Reshaping a nanobody against an HPt domain protein

The nanobody covers a mostly helical surface on an HPt domain-containing protein from Rhodobacterales. Two helical stretches and the loop between them present a mixture of acidic, polar and nonpolar side chains. All structures and binding effects described here come from calculation, and none has been measured.

Target sequence: MSGLQLSSSALIRLRAGFLRVHVERHDRMEEILAAARAGEASSDDLSEAQTILHRIAGAAGSLGLAPLGDAARETELVFIAVLEDGQGEVQECITALDWFLGLSLDYCDAA

Starting nanobody: DVQLQASGGGSVQAGGSLRLSCVASQNVINFPLLGWYRQVPGSQRERVALIFSGYIDYAGSVEGRFTISRDNAKNSIYLQMNNLKPEDSAVYYCRAIRGSAYWGQGTQVTVSS

The predicted pose of the binder on its target:
Amino acid sequence: MSGLQLSSSALIRLRAGFLRVHVERHDRMEEILAAARAGEASSDDLSEAQTILHRIAGAAGSLGLAPLGDAARETELVFIAVLEDGQGEVQECITALDWFLGLSLDYCDAA
Amino acid sequence: DVQLQASGGGSVQAGGSLRLSCVASQNVINFPLLGWYRQVPGSQRERVALIFSGYIDYAGSVEGRFTISRDNAKNSIYLQMNNLKPEDSAVYYCRAIRGSAYWGQGTQVTVSS
């Protein structure tokens, strides 16, 4: 997509598609948060949440959803430290994800 | 690399108060997550308080007695500890996270009965 300008209708369609998927991403991350609080989240569950956060962080800004993208990036930076570097605790992910999902909920009804 | 300098520890009688400070070598606004942990010899470090973009999470054993805060202008985070108990005696460490995780030097808190 380097060097191309999206039309207004293409941008609107991409944003709408993103927001439809966002509800599913939000709900899945709520399930992961609940499992993590119960001490039952697998490393695969946490890696899935990290992957979702990475995708939101990479896409939301260009779709006019910068606050969501910025929040996802901040949350992702905690997951990287815990999962990739092995330098953190799962509670750090829980704290960050709980905050993120509070903000994320505002985008689940933005249809 | 990030350096974190913790201070404010000391000895105090039960029921007393202390305020811990941690100064960062970079702006604390750059860290999504900041916090305090503590460790008693022979045990693992345990969470005391975390702050993430204004969201605060306390360990149950300190909730209502301890307050975490930050001052972005001073590149500092604080832990105000009130109504201290002997079981709060530990080395306290500050914590910062942004893609990697960093520990401060410890500061000793000793609470006598």

Residues are numbered sequentially along each chain, without an antibody numbering scheme. Every replacement is in the binder, and each mutant is built from and compared with the reference, the best design up to that point.

What does R95Y/G99N do to the starting design? In CDR3, Arg95 forms a salt bridge with target Glu92 and a hydrogen bond to the backbone of target Gln87, while Gly99 bonds backbone to backbone with target Leu77. Computed binding goes down sharply, and the mutant has no reliable pose. Losing the positive charge is a plausible cause, but the effects of the two replacements cannot be separated.

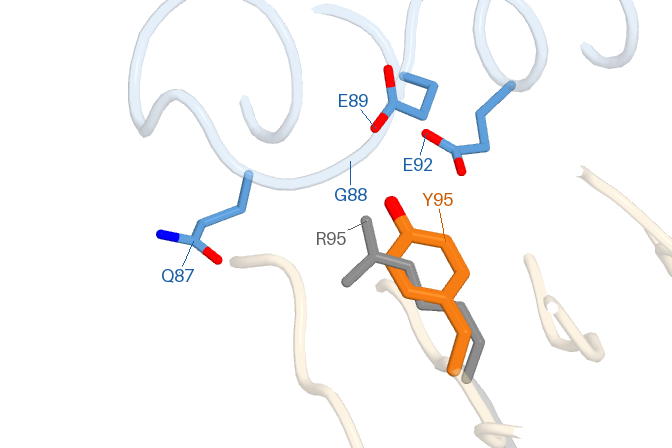
R95Y beside target Gln87, Glu89 and Glu92, with the old side chain in gray, the new one in orange and target residues in blue. In every panel, a dashed line is a polar contact in that particular model; only those that persist from model to model count as bonds in the text.

How does G99P fare, given the backbone hydrogen bond from Gly99 to target Leu77? It is disfavored by the calculation. Pro99 rests against Leu77 without that bond, and binder Ile97 trades contact with target Glu92 for Ala81. Proline has no amide hydrogen to donate and restricts the backbone, either of which could explain the loss.

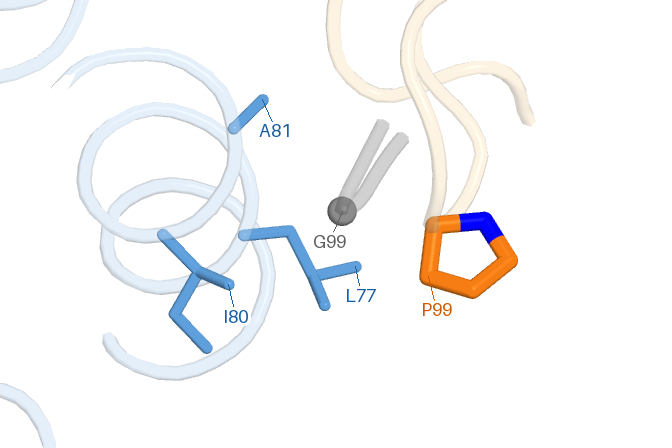
G99P with target Leu77, Ile80 and Ala81.

What follows from F52Y in CDR2, where Phe52 nestles among target Glu74, Thr75, Val78, Ala96 and Trp99? The predicted effect is strongly negative, with no dependable placement of the binder. Tyrosine adds only a hydroxyl, so this largely nonpolar pocket probably lacks the room or a hydrogen-bonding partner for it.

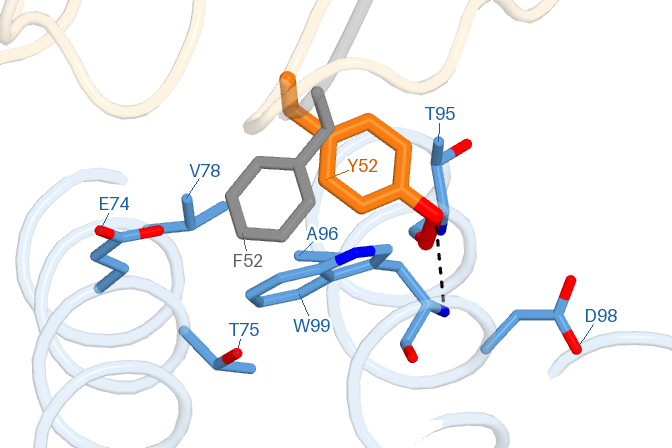
F52Y among target Glu74, Thr75, Val78, Ala96 and Trp99.

What about G99S, again at the glycine whose backbone meets target Leu77? Computed binding goes up. Ser99 keeps that hydrogen bond, adds a backbone bond with target Ala81 and touches target Ile80. A small side chain seems to add contact while leaving the backbone free to bond, and this mutant becomes the reference.

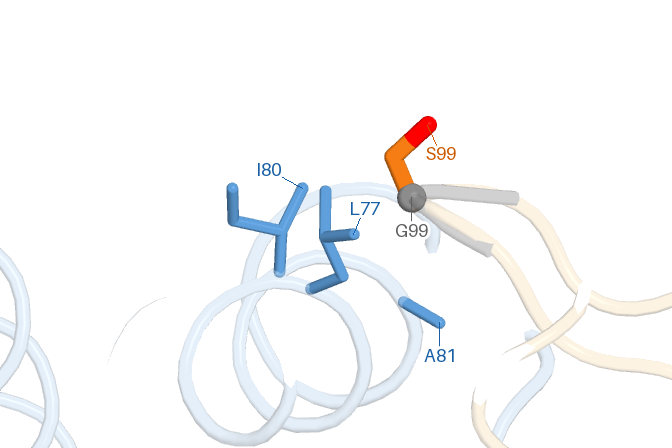
G99S with target Leu77, Ile80 and Ala81.

With Ser99 in place, what does F52Y do to the ring lying between target Glu74, Thr75, Val78, Ala96 and Trp99? The calculation again disfavors it heavily and finds no convincing pose. The change in CDR3 apparently does nothing to make the pocket accept a hydroxyl.

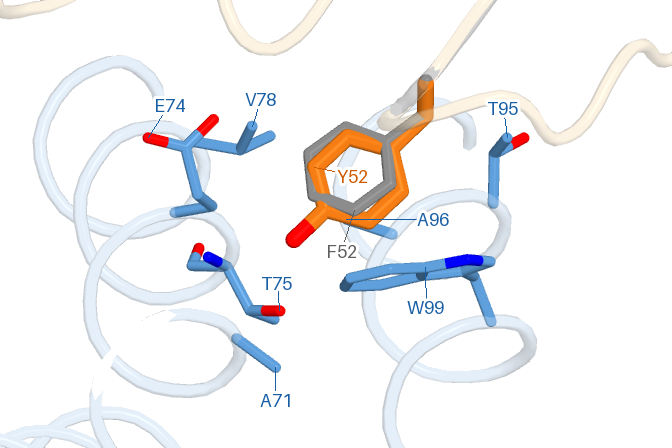
F52Y laid onto the earlier design's pose, near target Thr75, Val78, Ala96 and Trp99.

Ala101 in CDR3 lies against Gln87 in the target's loop, so what comes of A101M? Computed binding falls steeply, and the binder's position becomes uncertain. The long methionine side chain may need more space than the loop leaves.

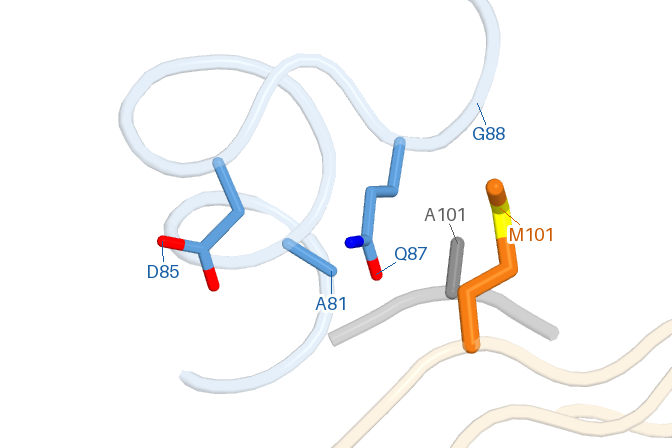
A101M near target Ala81, Asp85, Gln87 and Gly88.

In the reference, Arg98 of CDR3 leans on target Leu77. What is the effect of R98N? The predicted effect is about neutral, and the reference stays. Asn98 only grazes Leu77, while binder Ser53 gains a hydrogen bond to target Glu74. Arginine's length and charge seem dispensable here, although the new bond may offset a small loss.

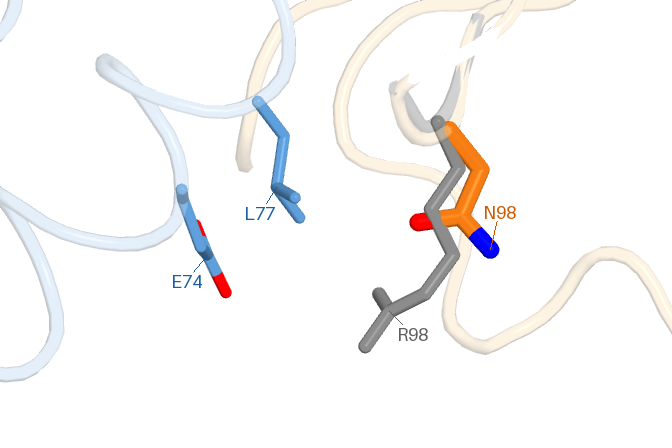
R98N with target Glu74 and Leu77.

How does the interface respond to L50Y, at a CDR2 leucine that packs against target Thr95? The mutant is strongly disfavored by the calculation and yields no trustworthy pose. A rigid aromatic ring may be too bulky to sit where leucine meets the helix.

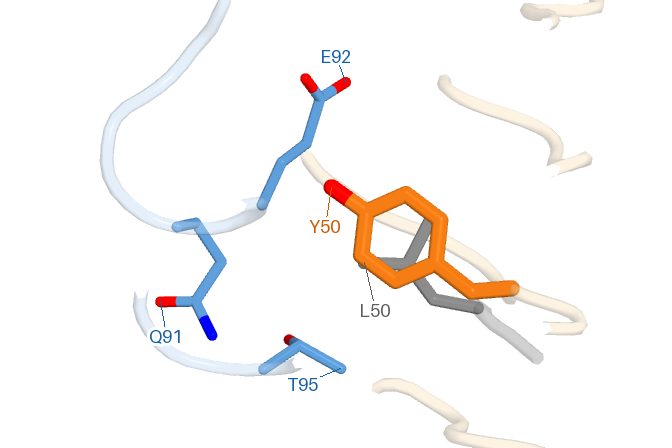
L50Y with target Gln91, Glu92 and Thr95.

What happens with A101Y, at the alanine touching target Gln87? The predicted effect is large and negative, and the complex cannot be modelled with confidence. Methionine and tyrosine differ in chemistry but are both much larger than alanine, which points to crowding.

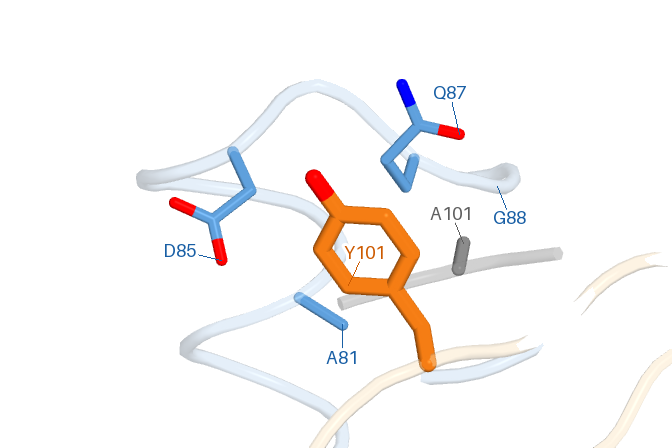
A101Y near target Ala81, Asp85, Gln87 and Gly88.

What does R98Y make of the contact between Arg98 and target Leu77? Computed binding drops a long way. Tyr98 scarcely reaches Leu77, binder Ser99 loses its backbone bond to that residue, and binder Ile97 leaves target Glu92. New contacts from binder Tyr37 to Glu92 and from binder Ser53 to target Glu74 do not compensate. Since asparagine is tolerated, the likely trouble is the ring displacing CDR3 rather than the missing charge.

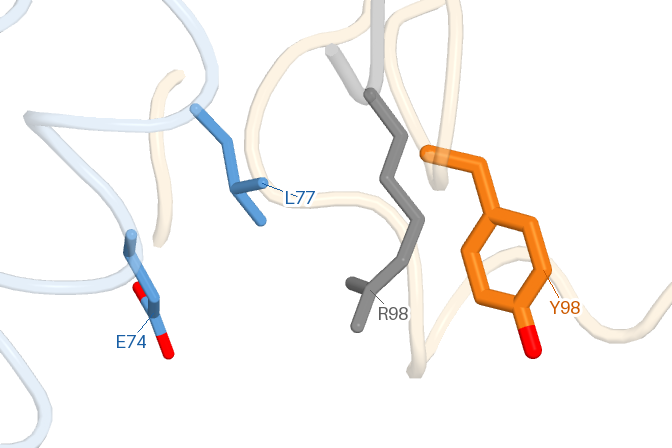
R98Y with target Glu74 and Leu77.

Arg95 pairs with target Glu92 and bonds to the backbone of target Gln87. Where does R95G lead? The calculation disfavors it by a wide margin. Gly95 makes no lasting target contact, binder Ile97 comes away from target Val78, and binder Ser99 loses its bond to target Leu77. This suggests that the arginine both complements an acid and holds the rest of CDR3 in position.

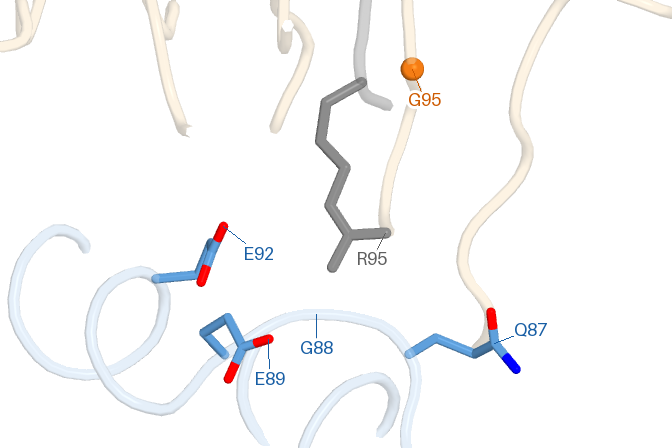
R95G with target Gln87, Gly88, Glu89 and Glu92.

What is the result of L50D, at the leucine resting on target Thr95? Computed binding goes far down, and no credible pose emerges. Aspartate removes nonpolar surface and would put a negative charge near target Glu92. Taken with the tyrosine mutant, this suggests a need for a medium-sized hydrophobic side chain.

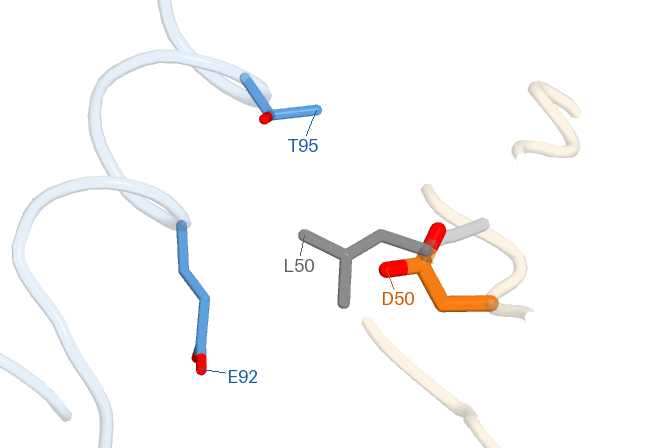
L50D with target Glu92 and Thr95.

Ser53 in CDR2 touches target Trp99, so how does S53R compare? The predicted effect is positive. Arg53 keeps the Trp99 contact, packs against target Glu74 and forms a salt bridge with it. Its long chain probably lets it lie along the tryptophan while delivering a charge to the acid. This mutant, carrying Ser99 and Arg53, is the new reference.

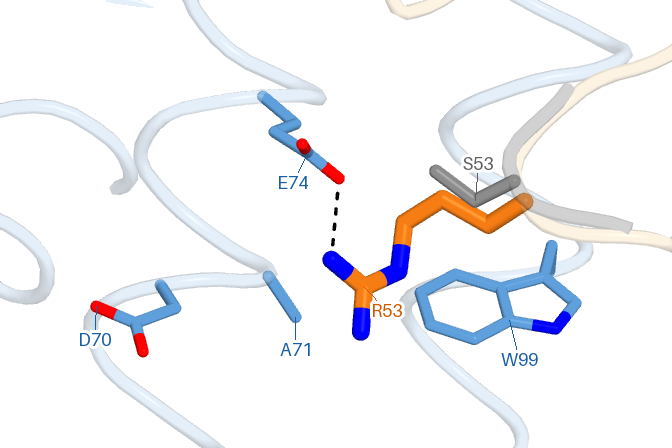
S53R with target Asp70, Ala71, Glu74 and Trp99.

In this reference, Ala101 touches target Gln87 and bonds through its backbone to target Asp85. What does A101G do? Computed binding is essentially unchanged, so alanine stays. Gly101 just brushes target Ala81, Asp85 and Gln87, binder Ser100 gains contact with Asp85, and binder Asp57 loses its bond to target Gln91. Smallness seems to matter more here than the methyl group itself.

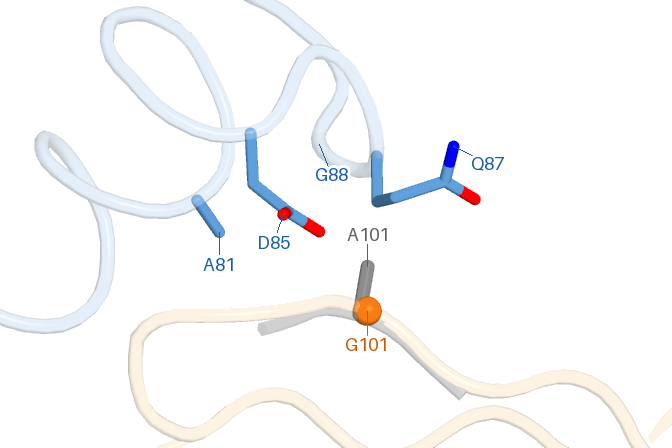
A101G near target Ala81, Asp85, Gln87 and Gly88.

How does F52K/D57G turn out? Phe52 occupies the pocket by target Val78, Ala96 and Trp99, and Asp57, also in CDR2, hydrogen bonds to target Gln91 and Thr95. The pair is heavily disfavored by the calculation, leaving the pose unresolved. Burying a lysine and removing the aspartate's bonds could each be costly, and this mutant cannot apportion the loss.

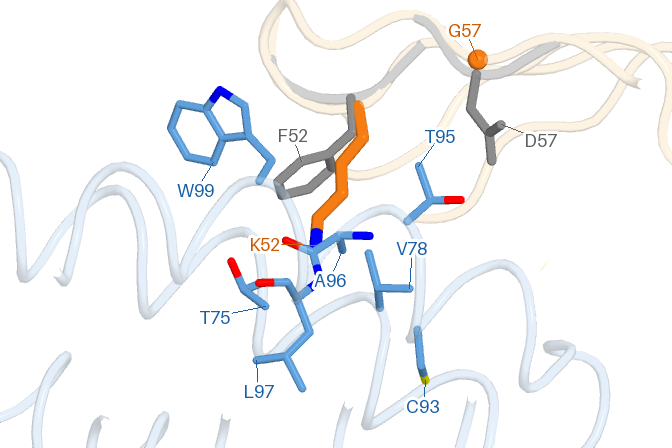
F52K/D57G laid onto the earlier design's pose, near target Val78, Thr95, Ala96 and Trp99.

In CDR1, Pro32 contacts target Glu74 and Leu77, and Leu33 contacts target Val78 and Glu92. What comes of P32N/L33Y? The predicted effect is sharply negative, with no reliable binding arrangement. Asparagine might loosen a loop that proline stiffens, or tyrosine might crowd the helices, but neither is tested alone.

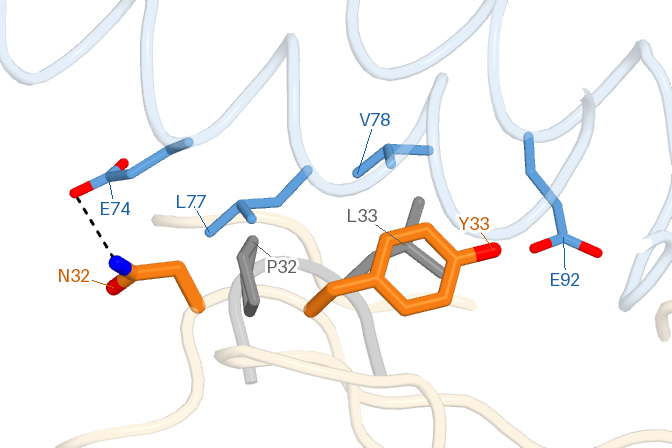
P32N/L33Y with target Glu74, Leu77, Val78 and Glu92.

What does I56T/I97V bring? Ile56 in CDR2 has no consistent target contact, while Ile97 in CDR3 packs against target Val78 and Glu92. The mutant is favored by the calculation and becomes the reference. Thr56 also stays clear of the target, and Val97 keeps Val78 but no longer touches Glu92. These contacts do not explain the gain, and neither replacement can take the credit alone.

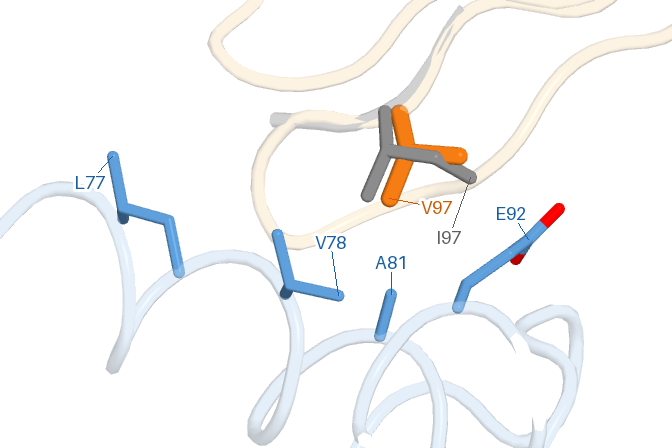
I97V with target Leu77, Val78, Ala81 and Glu92.

The best design overall is therefore S53R/I56T/I97V/G99S. Its computed binding is far above that of the starting nanobody, and its interface is modelled with confidence.

Final nanobody: DVQLQASGGGSVQAGGSLRLSCVASQNVINFPLLGWYRQVPGSQRERVALIFRGYTDYAGSVEGRFTISRDNAKNSIYLQMNNLKPEDSAVYYCRAVRSSAYWGQGTQVTVSS

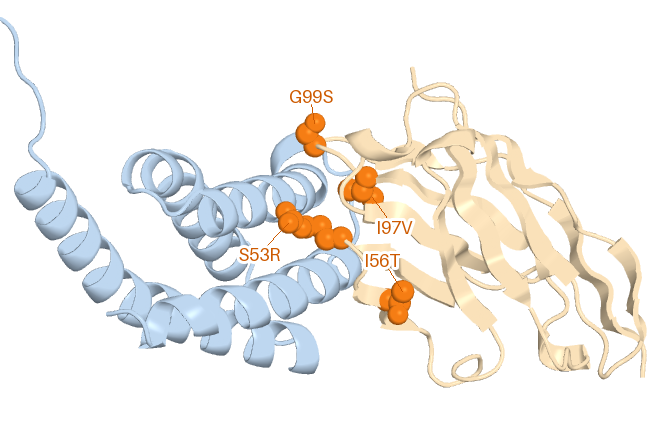
The whole final complex, with the target in pale blue, the binder in pale orange and side chains that differ from the start as orange spheres.

On this target, the predictions favor a binder that fills the nonpolar pocket and meets the neighboring acids with positive charge. They favor phenylalanine at binder position 52, against target Val78, Ala96 and Trp99, and leucine at 50, against target Thr95. Arginine suits both 95, where it engages target Glu92 and the Gln87 backbone, and 53, where it reaches target Glu74. Serine at 99 supports backbone bonding to target Leu77, and alanine or glycine fits at 101. Position 98 accepts arginine or asparagine. Thr56 and Val97 are favored as a pair, while Pro32, Leu33 and Asp57 are worth keeping on the weaker evidence of double mutants.

The predictions argue against a hydroxyl on the ring at binder position 52, tyrosine or aspartate at 50, removal of the arginine at 95, tyrosine at 98, proline at 99 and bulky side chains at 101.